Client: The target is ribosome-binding factor A from Acetobacter orientalis: MGEEVRRVLAELFARTTFRDPELADTAVTVTEVRLSPDFKHATVFVARLGRSDVDALLPGLKRVAPWLRTQMSHKLRLRVAPELHFQPDTTLDEAMHMDALLKSPDVQRDIAAAQPEDDEED

The starting minibinder is: NSERKAVEERLRAYLAILRFAIRYYRRRIKRFRENGLEELAELLEGYRKSFIEIAKIIEKRLRQ

Co-folded model of the target and the binder:
């Protein structure tokens, strides 16, 4: 069920041009959907491809959530659709941050300091 | 000598974090591909490859 919801929401995001200014020029990717055990709530994890500012989308997503819920309910033939709660998927943002830390001057200095002169070509 | 040992201790910490991250992102990449999220998976693969290369450099320096 969670994967079916994810696919339908992904399709809706792909084919819908939202008039909400925070959503209008942005590709929203649905990465995961988690349903509550009673099926009353769906946590929808979202990401922006190549961007780290997905939190800026959350107010707009909250405003369009009732419409998305209705569309999803019709496509999945649900009698009672779950409420949609959006959260950022931080997987890519975390990887980008870690990559930047590893390339920081402090870390690079430690790596260079461990490059011994007597290790060269011997 | 104590300065060199402090650097080595930090490198071991970086390596531990890197090894955890490499395993973690391997699983996240697999899930994204299973869900048809190929573009996200490729972006994350690029970062994971960078982590692997950095880990190799650190491992080499710690074994010398």
């Amino acid at each position: 069920m969670g994967e079916e919801v994810r696919r339908v929401l992904a399709e809706l995001f792909a084919r819908t041009t939202f008039r909400d200014p925070e959503l209008a020029d942005t590709a929203v990717t649905v990465t995961e959907v988690r349903l509550s055990p009673d099926f009353k709530h769906a946590t929808v994890f979202v990401a922006r491809l190549g961007r780290s500012d997905v939190d800026a989308l959350l107010p707009g997503l909250k405003r369009v959530a009732p419409w998305l819920r209705t569309q999803m309910s019709h496509k999945l033939r649900l009698r009672v659709a779950p409420e949609l709660h959006f959260q950022p998927d931080t997987t890519l943002d975390e990887a980008m941050h870690m990559d930047a830390l590893l390339k920081s001057p402090d870390v690079q200095r430690d790596i260079a300091a461990a490059q011994p002169e007597d290790d060269e070509e011997d | 000598n104590s300065e060199r040992k402090a650097v080595e201790e930090r490198l071991r910490a970086y390596l531990a974090i890197l090894r955890f991250a490499i395993r973690y992102y391997r699983r996240r990449i697999k899930r994204f591909r299973e869900n048809g999220l190929e573009e996200l998976a490729e972006l994350l693969e690029g970062y994971r490859k960078s982590f692997i290369e950095i880990a190799k450099i650190i491992e080499k320096r710690l074994r010398q």

Consultant: All structures and binding effects here are computed predictions, not laboratory measurements.

Client: Could the binder edit L44T weaken the interaction with the target?

Consultant: Unlikely; predicted binding stays similar. Leu44, in the binder's second helix, rests against the target's Thr91 and Leu92, which threonine only grazes. Binder Asn35 gains a hydrogen bond to the backbone of target Thr31, perhaps compensating. The starting design remains the template, the best design so far, on which edits are made.

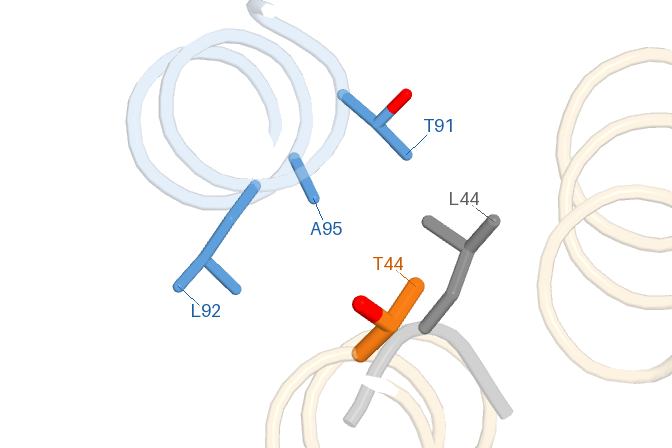
L44T beside target Thr91, Leu92 and Ala95, with the old side chain gray, the new one orange and target residues blue. The close-ups each come from a single predicted structure, whose polar contacts are dashed; the text follows the consensus of the predictions, so the two can differ.

Client: Is L40I with S50I and Q64E an upgrade?

Consultant: No, more of a predicted sidegrade. In the second helix, Ile40 still meets target Leu49, while Ile50 gives up serine's hydrogen bond to target Asp99. The binder's terminal residue hardly reaches the target either way. The template stays.

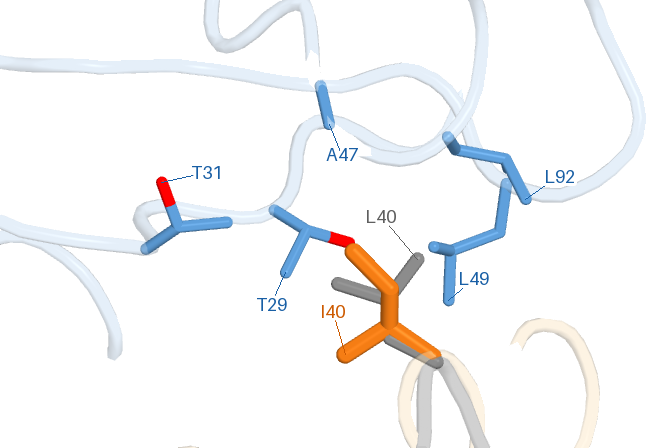
L40I among target Thr29, Thr31, Ala47, Leu49 and Leu92.

Client: Does combining E39D, L40A and Y47I impair binding?

Consultant: No; modelled binding is left intact. Shortening binder residues 39 and 40 removes their packing against target Leu49. Ile47 loses target Leu92 but keeps Ala95, Met96 and Asp99. A new salt bridge from binder Arg31 to target Glu3 may offset the losses. None of these edits is kept.

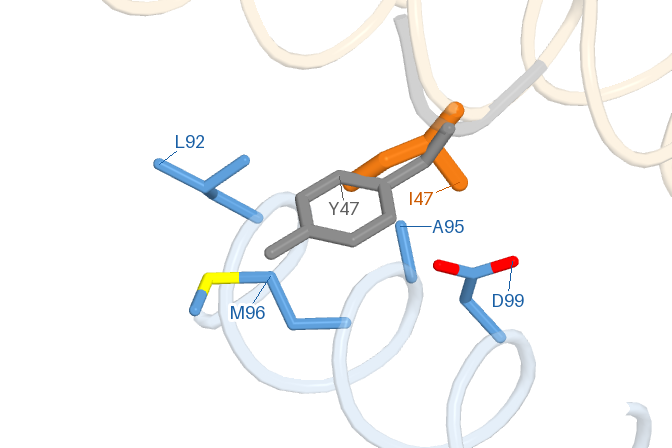
Y47I near target Leu92, Ala95, Met96 and Asp99, with the old binder overlaid on the new pose.

Client: Could R28Y, L40D and F51L together weaken the interaction?

Consultant: Yes, they are predicted to weaken it. Tyr28, in the first helix, replaces a salt bridge to target Asp89 with a hydrogen bond and wider packing. Asp40 puts a charge against the target's nonpolar Leu49, and Leu51 loses the ring's contacts with target Ala95, Met98 and Leu102. The binder also shifts. Any of the three could be responsible, and all are dropped.

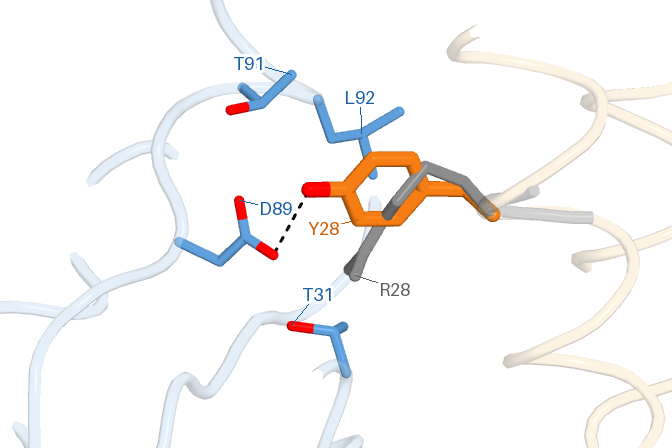
R28Y near target Thr31, Asp89, Thr91 and Leu92, with the old binder overlaid on the new pose.

Client: Is the candidate with Y14L, L18Q and Y25H an upgrade?

Consultant: It computes as a sidegrade, so the template holds. Along the first helix, Leu14 trades tyrosine's hydrogen bond to target Asp110 for nonpolar contact with target Leu101 and Leu102. Gln18 loses target Met98, and His25 keeps its packing but not the hydrogen bond to the backbone of target Ala95. Binder Tyr24 gains one to target Glu94, so gains may balance losses.

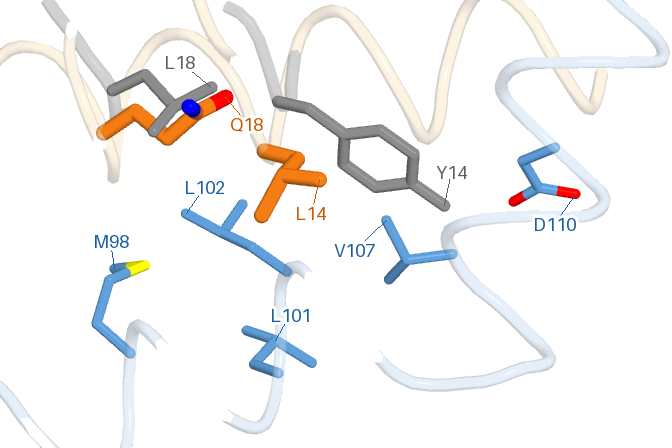
Y14L and L18Q with target Met98, Leu101, Leu102, Val107 and Asp110.

Client: Does Y47F impair binding?

Consultant: No; binding is expected to hold. Either ring lies against the target's Leu92, Ala95, Met96 and Asp99, suggesting that the hydroxyl adds little. The template keeps tyrosine.

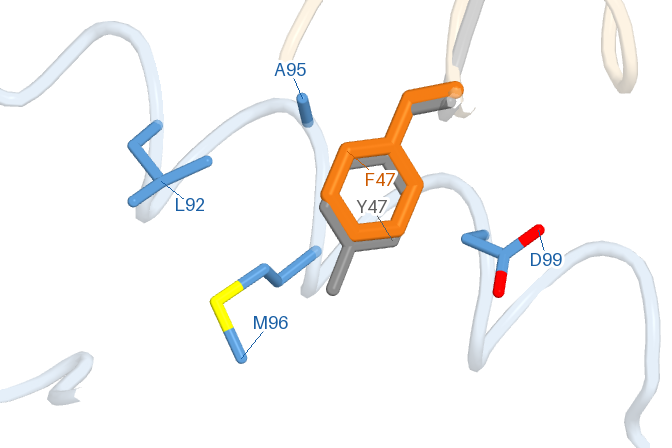
Y47F with target Leu92, Ala95, Met96 and Asp99.

Client: Could L11A, Y14E and F32L loosen the interaction?

Consultant: Yes, the prediction is weaker binding, and the candidate is set aside. All three shrink first-helix side chains. Ala11 loses target Asp110 and Ile111, while Leu32 loses target Thr91 and only brushes Thr31. Glu14 replaces a packed, hydrogen-bonded ring with a negative charge near the target's negative Asp110. Lost packing and repulsion are both plausible causes, but they cannot be separated here.

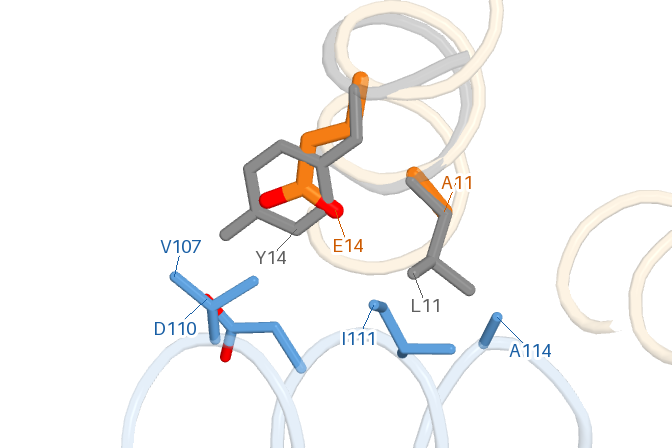
Y14E and L11A with target Val107, Asp110, Ile111 and Ala114.

Client: Is V7S an upgrade?

Consultant: No, a sidegrade in the predictions. Early in the first helix, serine meets target Asp110 as valine does, so a nonpolar side chain seems unnecessary there. The template is unchanged.

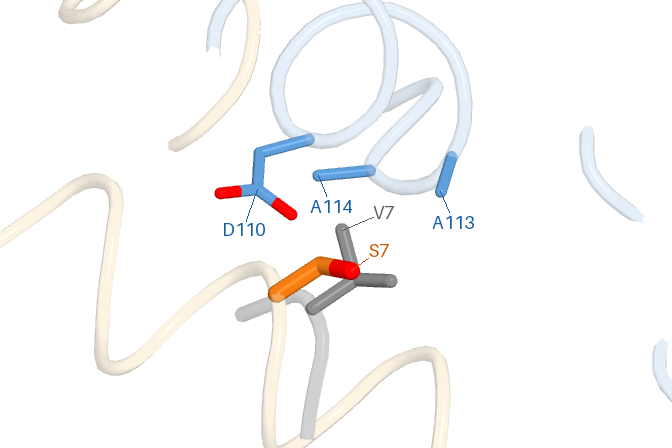
V7S with target Asp110, Ala113 and Ala114.

Client: Does I54A impair binding?

Consultant: No; computed binding is about the same. Ile54, in the second helix, leans on target Leu102, which alanine scarcely reaches. That contact appears dispensable on its own, though the template retains it.

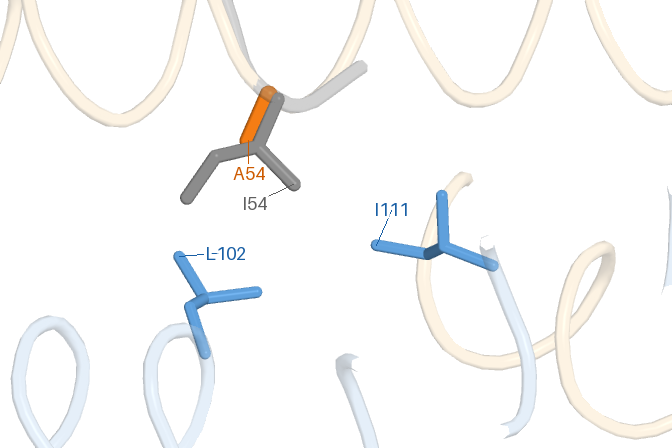
I54A with target Leu102 and Ile111.

Client: Could F32W weaken the interaction?

Consultant: Unlikely; it is predicted to strengthen it. Late in the first helix, Phe32 sits against target Thr31 and Thr91. Tryptophan keeps both and also reaches target Leu92, although binder Arg28 loses its packing against Thr91. The larger ring probably fills the space between the target's strand and helix better. This candidate becomes the template.

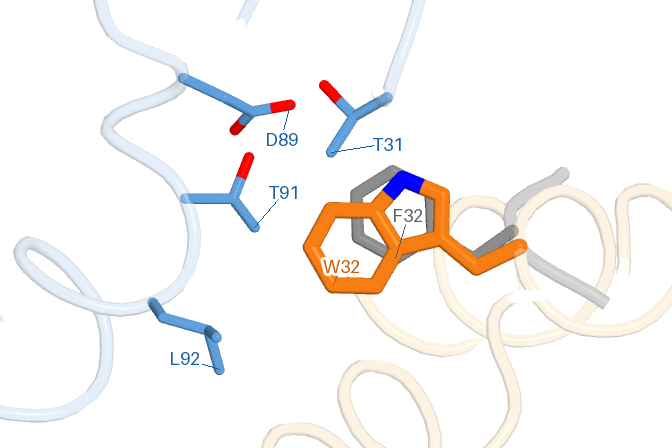
F32W with target Thr31, Asp89, Thr91 and Leu92.

Client: Is adding V7R, A21M and E53K an upgrade?

Consultant: No, a modelled sidegrade. In the first helix, Arg7 adds contact with target Ala113, and Met21 meets target Met98 as alanine does. Binder residue 53, in the second helix, makes no lasting contact with either charge. These edits are not carried forward.

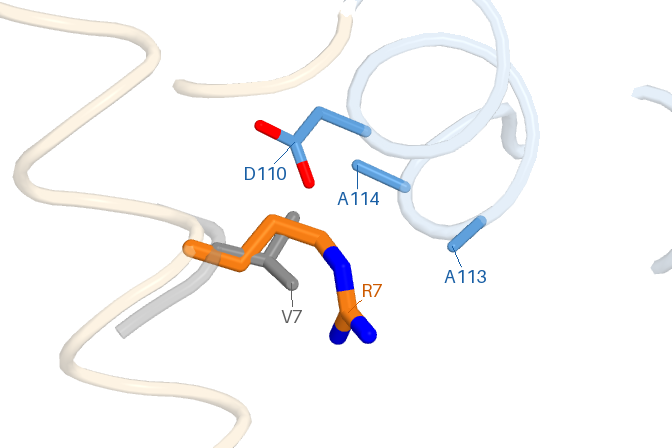
V7R with target Asp110, Ala113 and Ala114.

Client: Does L18I impair binding?

Consultant: No; predicted binding is preserved. In this template Leu18 touches target Leu102. Isoleucine adds target Met98, but neighboring binder Ile17 loses it, so the packing seems merely redistributed. Leucine stays.

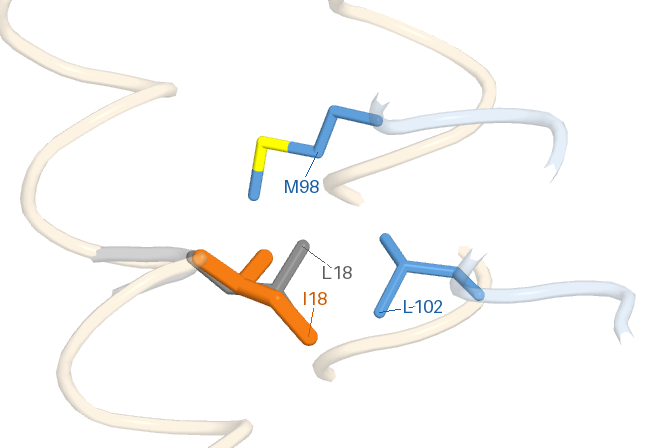
L18I with target Met98 and Leu102.

Client: Could Y47F weaken the interaction now that the binder has Trp32?

Consultant: Unlikely; it is again expected to stay similar. Phenylalanine preserves the contacts with target Leu92, Ala95, Met96 and Asp99. Binder Arg28 gains a salt bridge to target Glu32 without evident benefit, and the template stands.

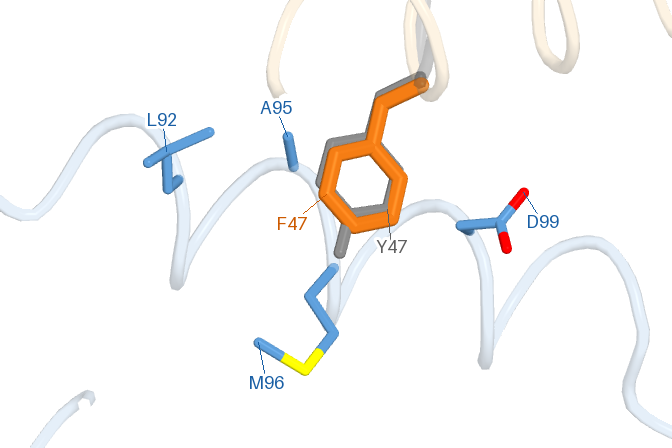
Y47F beside target Leu92, Ala95, Met96 and Asp99.

Client: Is Y24R with L40F and R61K an upgrade?

Consultant: Yes, a predicted upgrade. In the first helix, Tyr24 has no stable partner, whereas Arg24 forms a salt bridge with target Glu94. Phe40 keeps leucine's contacts with target Thr29 and Leu49 and adds Thr31, Ala47 and Leu92. Late in the second helix, Lys61 still touches target Ala114 but loses arginine's hydrogen bond to the backbone of target Ile111. The charge pair and broader packing plausibly outweigh that loss, though no edit can be credited alone. All three enter the template.

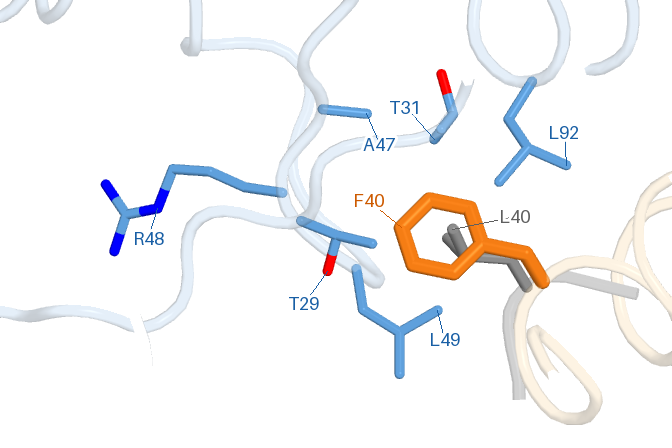
L40F with target Thr29, Thr31, Ala47, Arg48, Leu49 and Leu92.

Client: Does L11F impair binding?

Consultant: No; modelled binding holds steady. Phe11 keeps target Asp110 and Ile111 and adds Ala114. However, binder Tyr14 and Ile58 lose their packing against target Asp110 and Ile111, respectively, which may cancel the gain. The template keeps leucine.

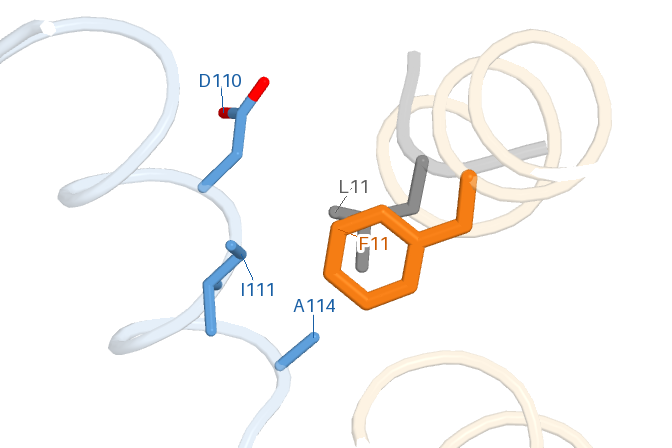
L11F with target Asp110, Ile111 and Ala114.

Client: Could E8N, L11F and L44H together weaken the interaction?

Consultant: Yes, weaker binding is predicted, so the template stays. In the first helix, Asn8 just brushes target Glu117, where glutamate has no steady contact, and Phe11 trades target Asp110 for Ala114. His44 keeps leucine's packing and adds hydrogen bonds to target Thr91 and the Leu92 backbone. Yet binder Arg24 loses its salt bridge, and binder Trp32 loses target Leu92. Since L11F alone is tolerated, histidine may be disturbing its neighbors, perhaps through shape, as polar threonine is tolerated there in the starting design. This candidate does not isolate the cause.

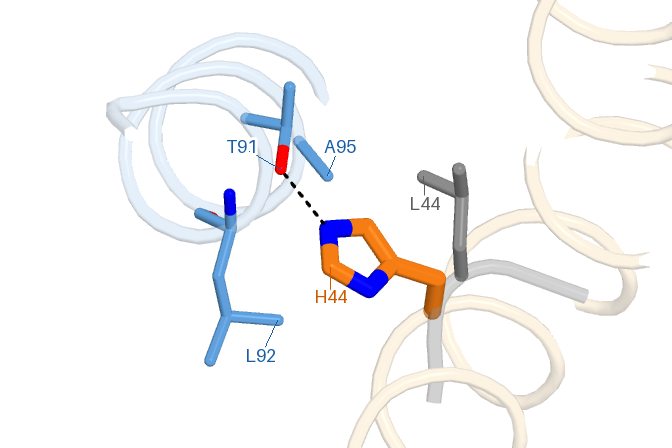
L44H with target Thr91, Leu92 and Ala95.

Client: Which design is best overall?

Consultant: The one with Y24R, F32W, L40F and R61K, which is predicted to bind better than the start: NSERKAVEERLRAYLAILRFAIRRYRRRIKRWRENGLEEFAELLEGYRKSFIEIAKIIEKKLRQ

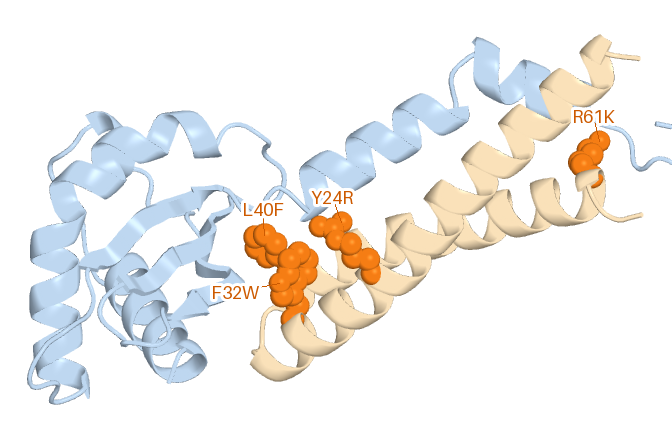
The final complex, with the target pale blue, the binder pale orange and side chains that differ from the start as orange spheres.

Client: What does this target want from a binder?

Consultant: The predictions favor large aromatic side chains at binder positions 32 and 40, bridging the target's strand at Thr31 and its helix at Leu92. Trp32 is the only gain isolated to one edit. Phe40 is supported as part of a group with Arg24, whose positive charge faces target Glu94.

Along the target's helices, they favor keeping the binder's nonpolar Leu11 and Phe51, Tyr14 against target Asp110, and Arg28 near Asp89 in the adjoining target loop, though that evidence comes from combined edits. Binder position 47 accepts nonpolar alternatives, and positions 7, 18 and 54 tolerate the changes tried.

They disfavor combinations that shrink binder residues 11, 32 or 51 while placing an acid at 14 or 40, and they cast suspicion on histidine at 44. Extra hydrogen bonds need not improve predicted binding when nearby packing and salt bridges are lost.